Mutations in a minibinder against ribonuclease VapC

The target is ribonuclease VapC from Actinomycetes: MTAVFIDSTILLHAAGGDHAMRAPSRRWLEAAASGGMALHASVEAGQEFLFHRLRKSTPEQATAQFGLIDGLITWHPFDEEVLRRSVALAATGALGGRDAMHAATALAAGFTEIVSADRDFDKVPGLARRDPGDLPD

The starting binder has 67 residues: MREARRKVMAVIEQLKDPRFAYFMLTVHEKRVTGMEASKAKDELLKLIREWKRKFRKQIDALDAAEQ

Co-folded model of the target and the binder:
Amino acid sequence: MTAVFIDSTILLHAAGGDHAMRAPSRRWLEAAASGGMALHASVEAGQEFLFHRLRKSTPEQATAQFGLIDGLITWHPFDEEVLRRSVALAATGALGGRDAMHAATALAAGFTEIVSADRDFDKVPGLARRDPGDLPD
Amino acid sequence: MREARRKVMAVIEQLKDPRFAYFMLTVHEKRVTGMEASKAKDELLKLIREWKRKFRKQIDALDAAEQ
Repeated sequence: MTAVFIDSTILLHAAGGDHAMRAPSRRWLEAAASGGMALHASVEAGQEFLFHRLRKSTPEQATAQFGLIDGLITWHPFDEEVLRRSVALAATGALGGRDAMHAATALAAGFTEIVSADRDFDKVPGLARRDPGDLPD
Repeated sequence: MREARRKVMAVIEQLKDPRFAYFMLTVHEKRVTGMEASKAKDELLKLIREWKRKFRKQIDALDAAEQ
């Protein structure tokens, strides 16, 4: 079972409205599922998804939609270690805001890769970015 | 067991975005298909396929209305 760490944008694009990245994100998720990949993400990505859906729908709808992605993902915590790693990444100027939390979580969990269309992750020492347009396997 | 199944079915049936629901259930079907054979796997696939049929009907109705 191959483990792969993702940022929030794949999930947001797959659930969102008409956007150039919706179809590529959906194709990536289907390919990952067919390939037997275990998806990993930060709890921050889960919060981003939930808040995105809460702005677009009722609480009942948003939480049901979250349940669908919750079944795919192994969530990684935001704790003191992740916080301090996030601060260190932000100090370099390479990552802002929530991206620093995603990268810090991935590193704390022992991942060396992150699947994201955001090229800012290329600036993170110890972490290689894979573009979701490049299907797994 | 029957009541828990009915409650889960009722929540899933209330989803208002049938295209996203159908997509996510397809992802889950692919994931579960790759799991080791078991009674639990078979039951989960049956449930996923039941949900997909219900959302497929909604999608078909939407597509027909757009014609």

All structures and outcomes here are computed predictions, with no experiments behind them.

The first variant is p.Arg31Asn/p.Arg56Gln. Binder Arg31, in helix 2, grazes target Ala33, Gly71 and Leu72, while Arg56, in helix 3, has no lasting target contact. Predicted binding is stronger, and both mutations are kept. Asn31 brushes target Ala33 and Leu72, and Gln56 stays off the interface, so the contacts do not explain the gain.

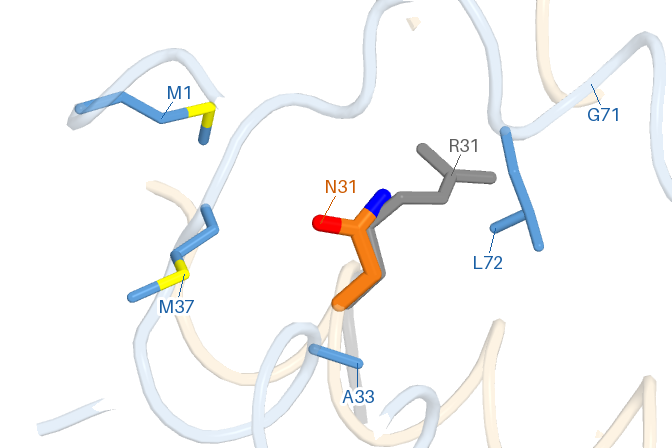
Binder p.Arg31Asn is shown with the old side chain gray, the new one orange, and target residues including Ala33, Gly71 and Leu72 blue. These views use one predicted model apiece and draw its polar contacts as dashes; the description keeps to bonds found in a majority of the models.

Variant p.Ala4Met/p.Val11Leu alters helix 1, where Ala4 skims target Gly71 and Val11 rests on target Ala64, Gly67 and Leu68. It scores below the best design so far and is dropped. Met4 still skims the target, but Leu11 loses target Leu68, and binder Leu15 loses target Gln65. Leucine may fit this helix face less well than the compact valine.

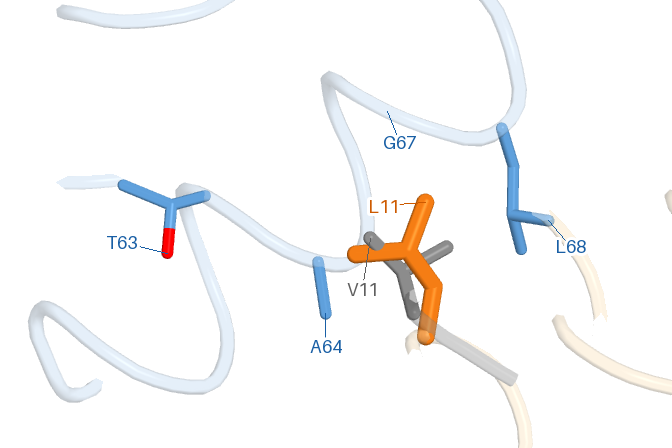
Binder p.Val11Leu is shown beside target Ala64, Gly67 and Leu68.

In p.Thr26Tyr/p.Asn31Ile, two lightly engaged helix 2 residues change: Thr26 near target Glu30, and Asn31 near target Ala33 and Leu72. The predicted loss is large, and neither mutation is kept. No reliable binding pose emerges. These peripheral sites may not accommodate bulkier, more hydrophobic side chains.

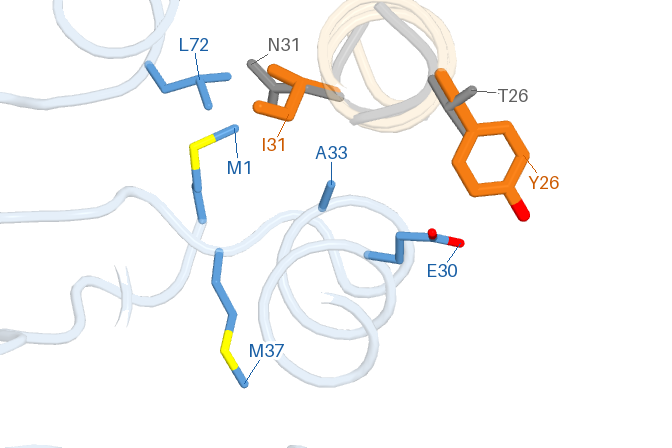
Binder p.Thr26Tyr/p.Asn31Ile is overlaid on the earlier pose near target Glu30, Ala33 and Leu72.

Variant p.Leu15Met/p.Val27Leu replaces loop residue Leu15, which lies against target Ala64, Gln65 and Leu68, and helix 2 residue Val27, against target Leu29, Glu30 and Leu72. Predicted binding is essentially unchanged, and the variant is not adopted. Both new residues keep those partners, though binder Phe23 loses target Ala14. Similar hydrophobic side chains appear to be tolerated.

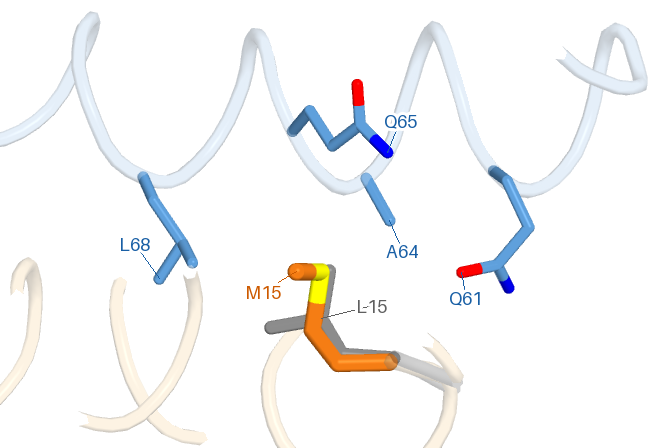
Binder p.Leu15Met is shown with target Ala64, Gln65 and Leu68.

Variant p.Ile12Val/p.Leu15Phe changes the same loop leucine along with Ile12, a helix 1 residue just reaching target Leu68. It is computed to be strongly unfavorable and is discarded. Both positions retain their partners, leaving the loss unexplained by contacts. A rigid ring may crowd the loop, or the smaller valine may support helix 1 less well.

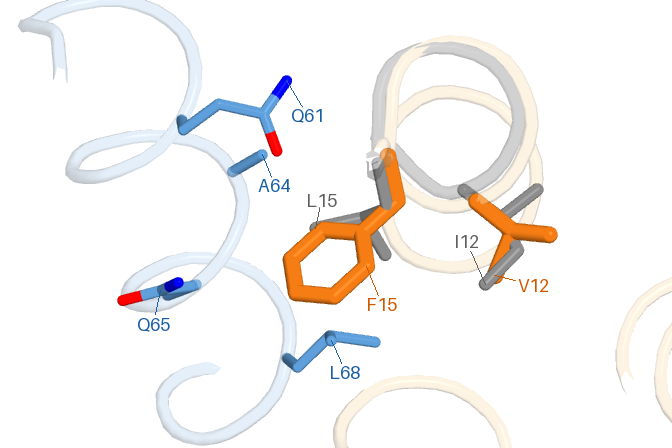
Binder p.Ile12Val/p.Leu15Phe is shown with target Ala64, Gln65 and Leu68.

In p.Leu15Val/p.His28Gln, the loop leucine changes with helix 2 residue His28, which hydrogen-bonds to the backbone of target Leu68 and sits against target Gly71 and Leu72. Predicted binding is much weaker, so both are rejected. Val15 loses target Gln65, and Gln28 keeps only target Leu72. The missing hydrogen bond is a plausible cause, though its effect is not isolated.

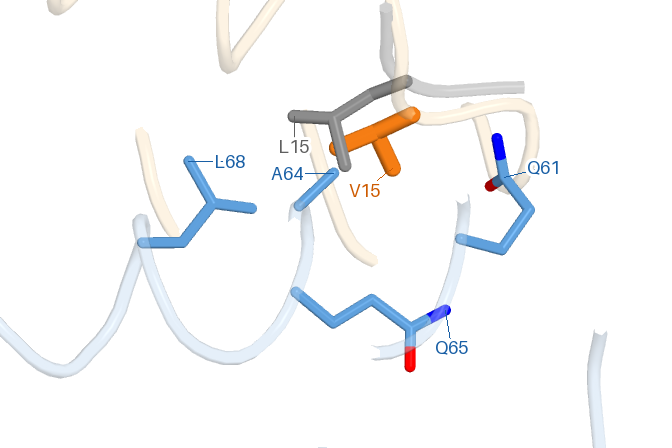
Binder p.Leu15Val is shown beside target Ala64, Gln65 and Leu68.

Variant p.Ala4Glu/p.His28Val replaces that hydrogen-bonding histidine and binder Ala4, which grazes target Gly71. It scores far below the best design so far and is dropped. Glu4 makes no stable contact, and Val28 only brushes target Leu68. The binder shifts: its Arg6 hydrogen-bonds to target Thr63 and its Lys7 meets target Gly67 and Leu68, but its Val11 and Leu15 leave target Ala64, and its Gln14 loses a backbone hydrogen bond to target Gln61. His28 may help hold the binder in register.

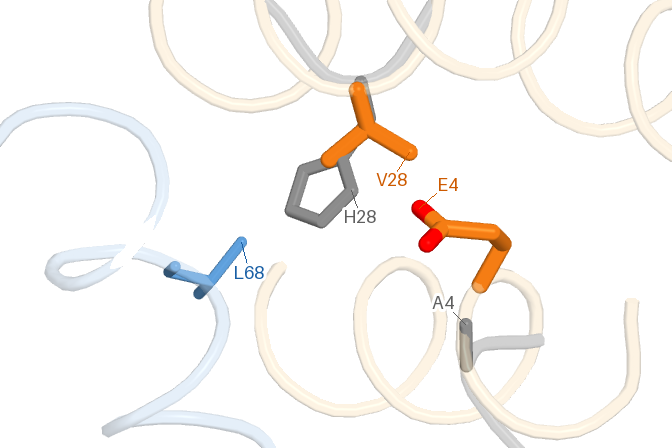
Binder p.Ala4Glu/p.His28Val is shown with target Leu68, the old binder overlaid on the new pose.

Variant p.Phe20Gln/p.His28Trp changes the histidine together with Phe20, a helix 2 ring touching target Ala15, Gln65 and Leu68. A large predicted loss rules it out. The binder cannot be placed with confidence. Glutamine probably gives up hydrophobic packing, and tryptophan may be too large for the histidine's site.

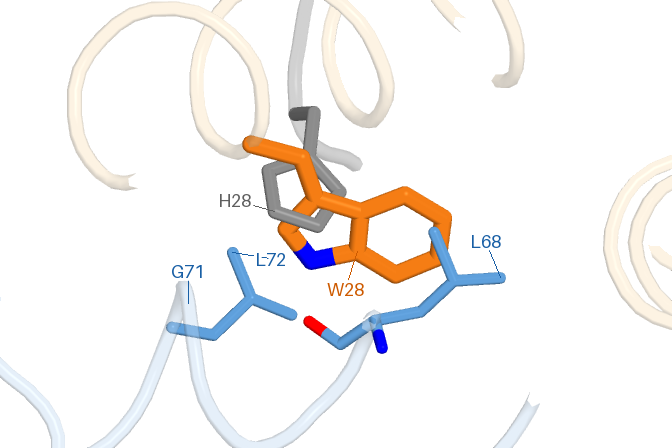
Binder p.His28Trp is shown with target Leu68, Gly71 and Leu72.

In p.Val27Lys/p.His28Phe, both original residues touch target Leu72. The pair is computed to be highly unfavorable and is not kept. No dependable pose results. Lysine would bring charge near target Leu29 and Leu72, and a phenylalanine ring cannot make the histidine's hydrogen bond; either could be responsible.

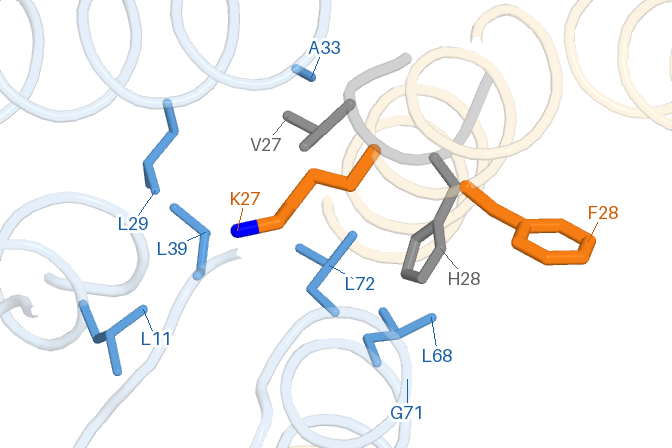
Binder p.Val27Lys/p.His28Phe is overlaid on the earlier pose near target Leu29, Leu68, Gly71 and Leu72.

Variant p.Leu15Lys/p.Asn31Gln replaces the leucine on target Ala64, Gln65 and Leu68 and the asparagine skirting target Ala33 and Leu72. Predicted binding is far weaker, and the variant is set aside. Its placement is uncertain. The likelier cause is lysine, whose charge would be costly to bury against a largely nonpolar patch.

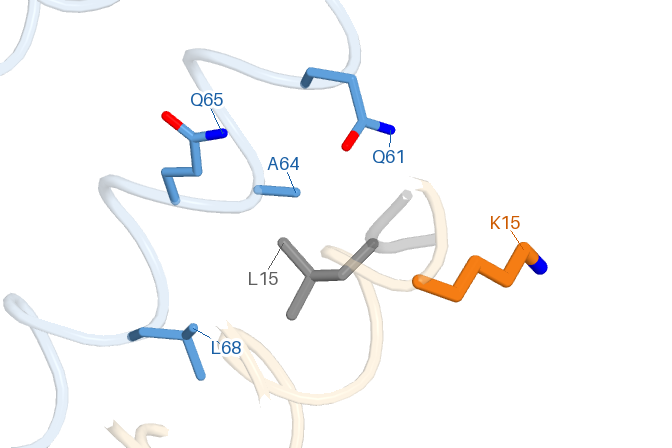
Binder p.Leu15Lys is overlaid on the earlier pose beside target Ala64, Gln65 and Leu68.

Variant p.Phe23Arg/p.Lys30Leu alters helix 2, where Phe23 contacts target Ala14, Arg26, Leu29 and Glu30, and Lys30 contacts target Glu30, Ala33 and Ser34. It scores far below the best design so far and is discarded. No convincing complex is predicted. Arg23 might repel target Arg26, while Leu30 removes a positive charge beside target Glu30.

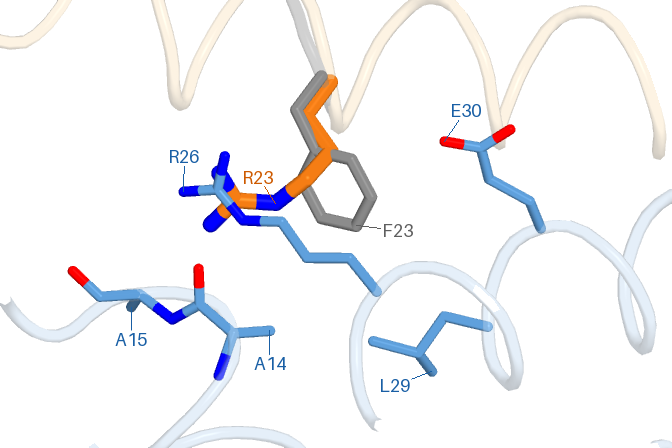
Binder p.Phe23Arg is overlaid on the earlier pose among target Ala14, Arg26, Leu29 and Glu30.

In p.Ala4His/p.Asp17His, both original contacts are faint: Ala4 with target Gly71, and loop residue Asp17 with target Gln61 and Gln65. The result is a large predicted loss, and neither mutation stays. The pose is unresolved, which such light contacts do not explain. Losing a negative charge near target Arg53 may contribute.

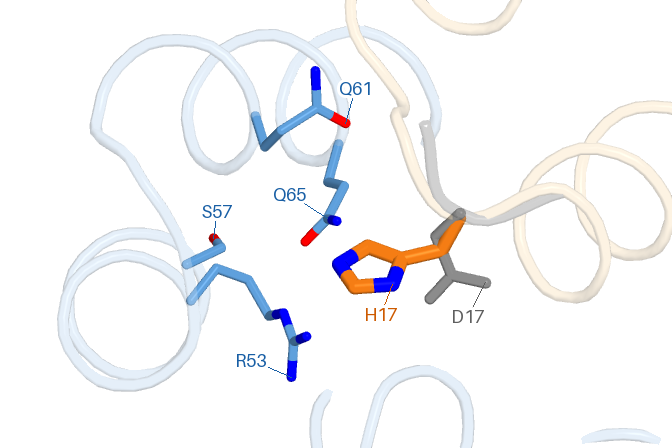
Binder p.Asp17His is overlaid on the earlier pose near target Arg53, Gln61 and Gln65.

Variant p.Ala4Asn/p.Met24Val changes the same alanine and helix 2 residue Met24, which spans target Leu68, Ile69 and Leu72. Predicted binding is much weaker, and the pair is rejected. No trustworthy pose is found. Short, branched valine probably cannot reach into this hydrophobic cluster as methionine does.

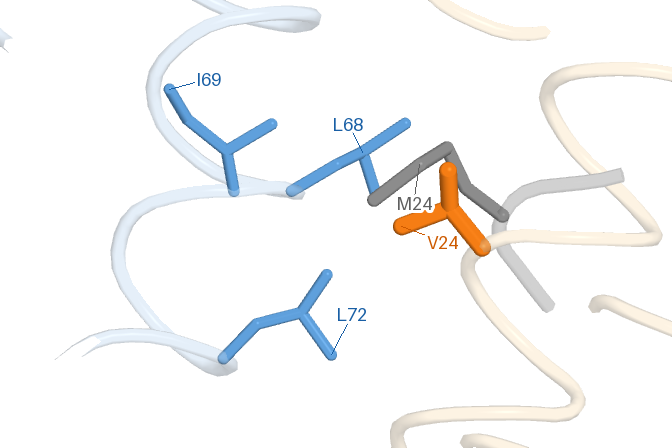
Binder p.Met24Val is shown with target Leu68, Ile69 and Leu72.

Variant p.Val11Trp/p.Val27Arg replaces two valines, one against target Ala64, Gly67 and Leu68, the other against target Leu29, Glu30 and Leu72. It is computed to be very unfavorable and is dropped. The binder has no well-defined placement. Tryptophan may hold the helices apart, and arginine may suit the target's leucines poorly.

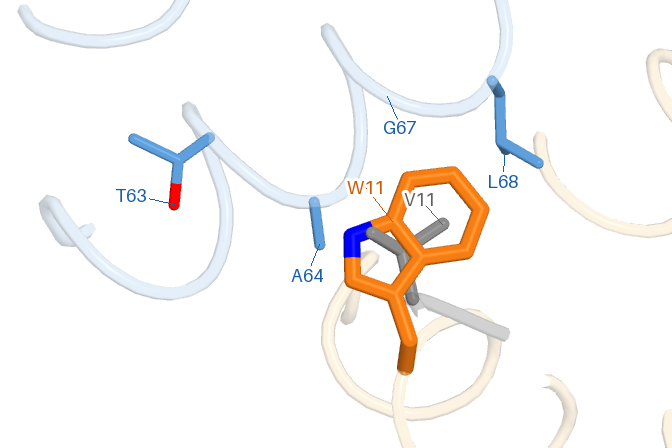
Binder p.Val11Trp is overlaid on the earlier pose beside target Ala64, Gly67 and Leu68.

In p.Leu15Ile/p.Leu44Phe, the loop leucine on target Ala64, Gln65 and Leu68 changes with Leu44, a helix 3 residue off the interface. This gives a predicted gain, and both mutations are carried forward. Ile15 keeps target Ala64 and Leu68, and Phe44 makes no lasting target contact. Binder Lys7 now meets target Gly71, and binder Val8 meets target Leu68. Either mutation may settle helix 1 more closely against the target.

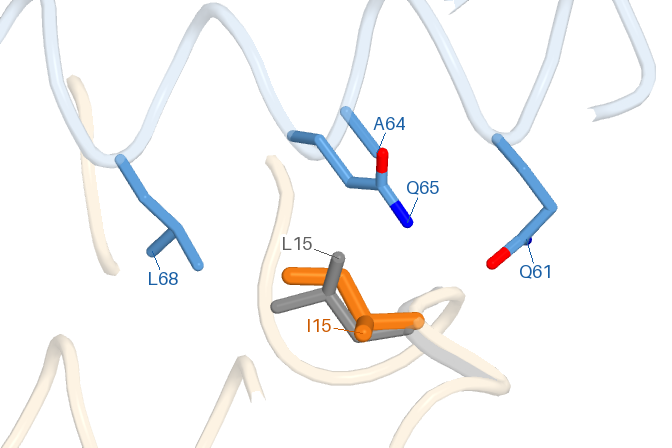
Binder p.Leu15Ile is shown with target Ala64, Gln65 and Leu68.

Variant p.Phe23Pro/p.Asn31Gln replaces the ring on target Ala14, Arg26, Leu29 and Glu30 and the asparagine grazing target Ala33, Met37 and Leu72. It scores above the best design so far and is kept. Pro23 touches only target Arg26, and Gln31 rests on target Ala33. Binder Ala4 loses target Gly71, but binder Ile12 engages target Leu68, binder Asp17 forms a salt bridge with target Arg53, and binder Arg19 makes a backbone hydrogen bond to target Arg26. Removing the bulky side chain may let neighboring residues approach, although the two mutations' effects cannot be separated.

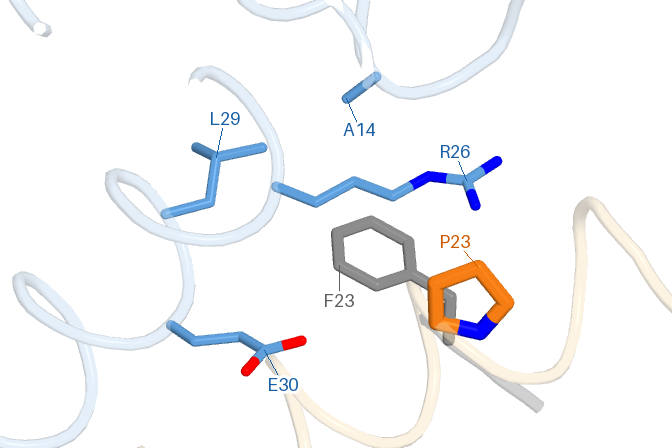
Binder p.Phe23Pro is shown among target Ala14, Arg26, Leu29 and Glu30.

The best design overall is p.Leu15Ile/p.Phe23Pro/p.Arg31Gln/p.Leu44Phe/p.Arg56Gln, with a confidently modelled interface and much stronger predicted binding than the start: MREARRKVMAVIEQIKDPRFAYPMLTVHEKQVTGMEASKAKDEFLKLIREWKRKFQKQIDALDAAEQ

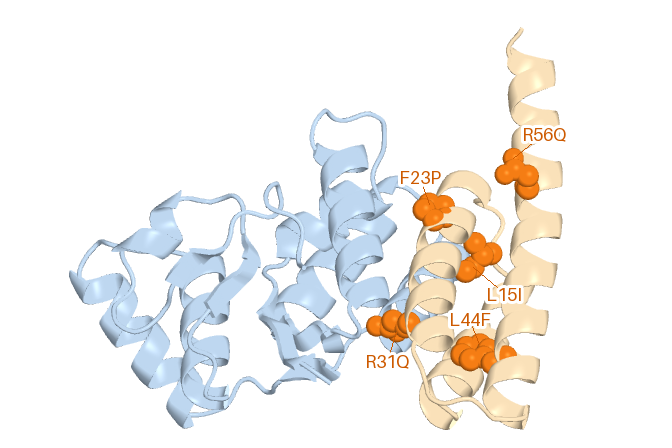
The final complex shows the target in pale blue and the binder in pale orange, with side chains that differ from the start as orange spheres.

The predictions favor hydrophobic coverage of the target helix bearing Ala64, Leu68, Ile69 and Leu72. On the binder, this means compact Val11 and an aliphatic residue such as isoleucine at 15, supported by Val8 and Ile12, then aromatic Phe20, long, flexible Met24, and valine or possibly leucine at 27. Binder His28 adds a hydrogen bond to the target backbone, and every variant replacing it shows a large predicted loss.

Around this core, the favored design pairs binder Asp17 with target Arg53 and binder Lys7 with target Asp70, keeps binder Lys30 beside target Glu30, and makes backbone hydrogen bonds to target Gln61 and Arg26. Binder position 23 needs no aromatic ring, and a polar amide suits 31. Since all mutations come in pairs, the cautions are inferences: the predictions argue against replacing binder His28, shortening Met24, making position 20 polar, adding aromatic bulk at 11 or 15, and placing positive charge at 15, 23 or 27.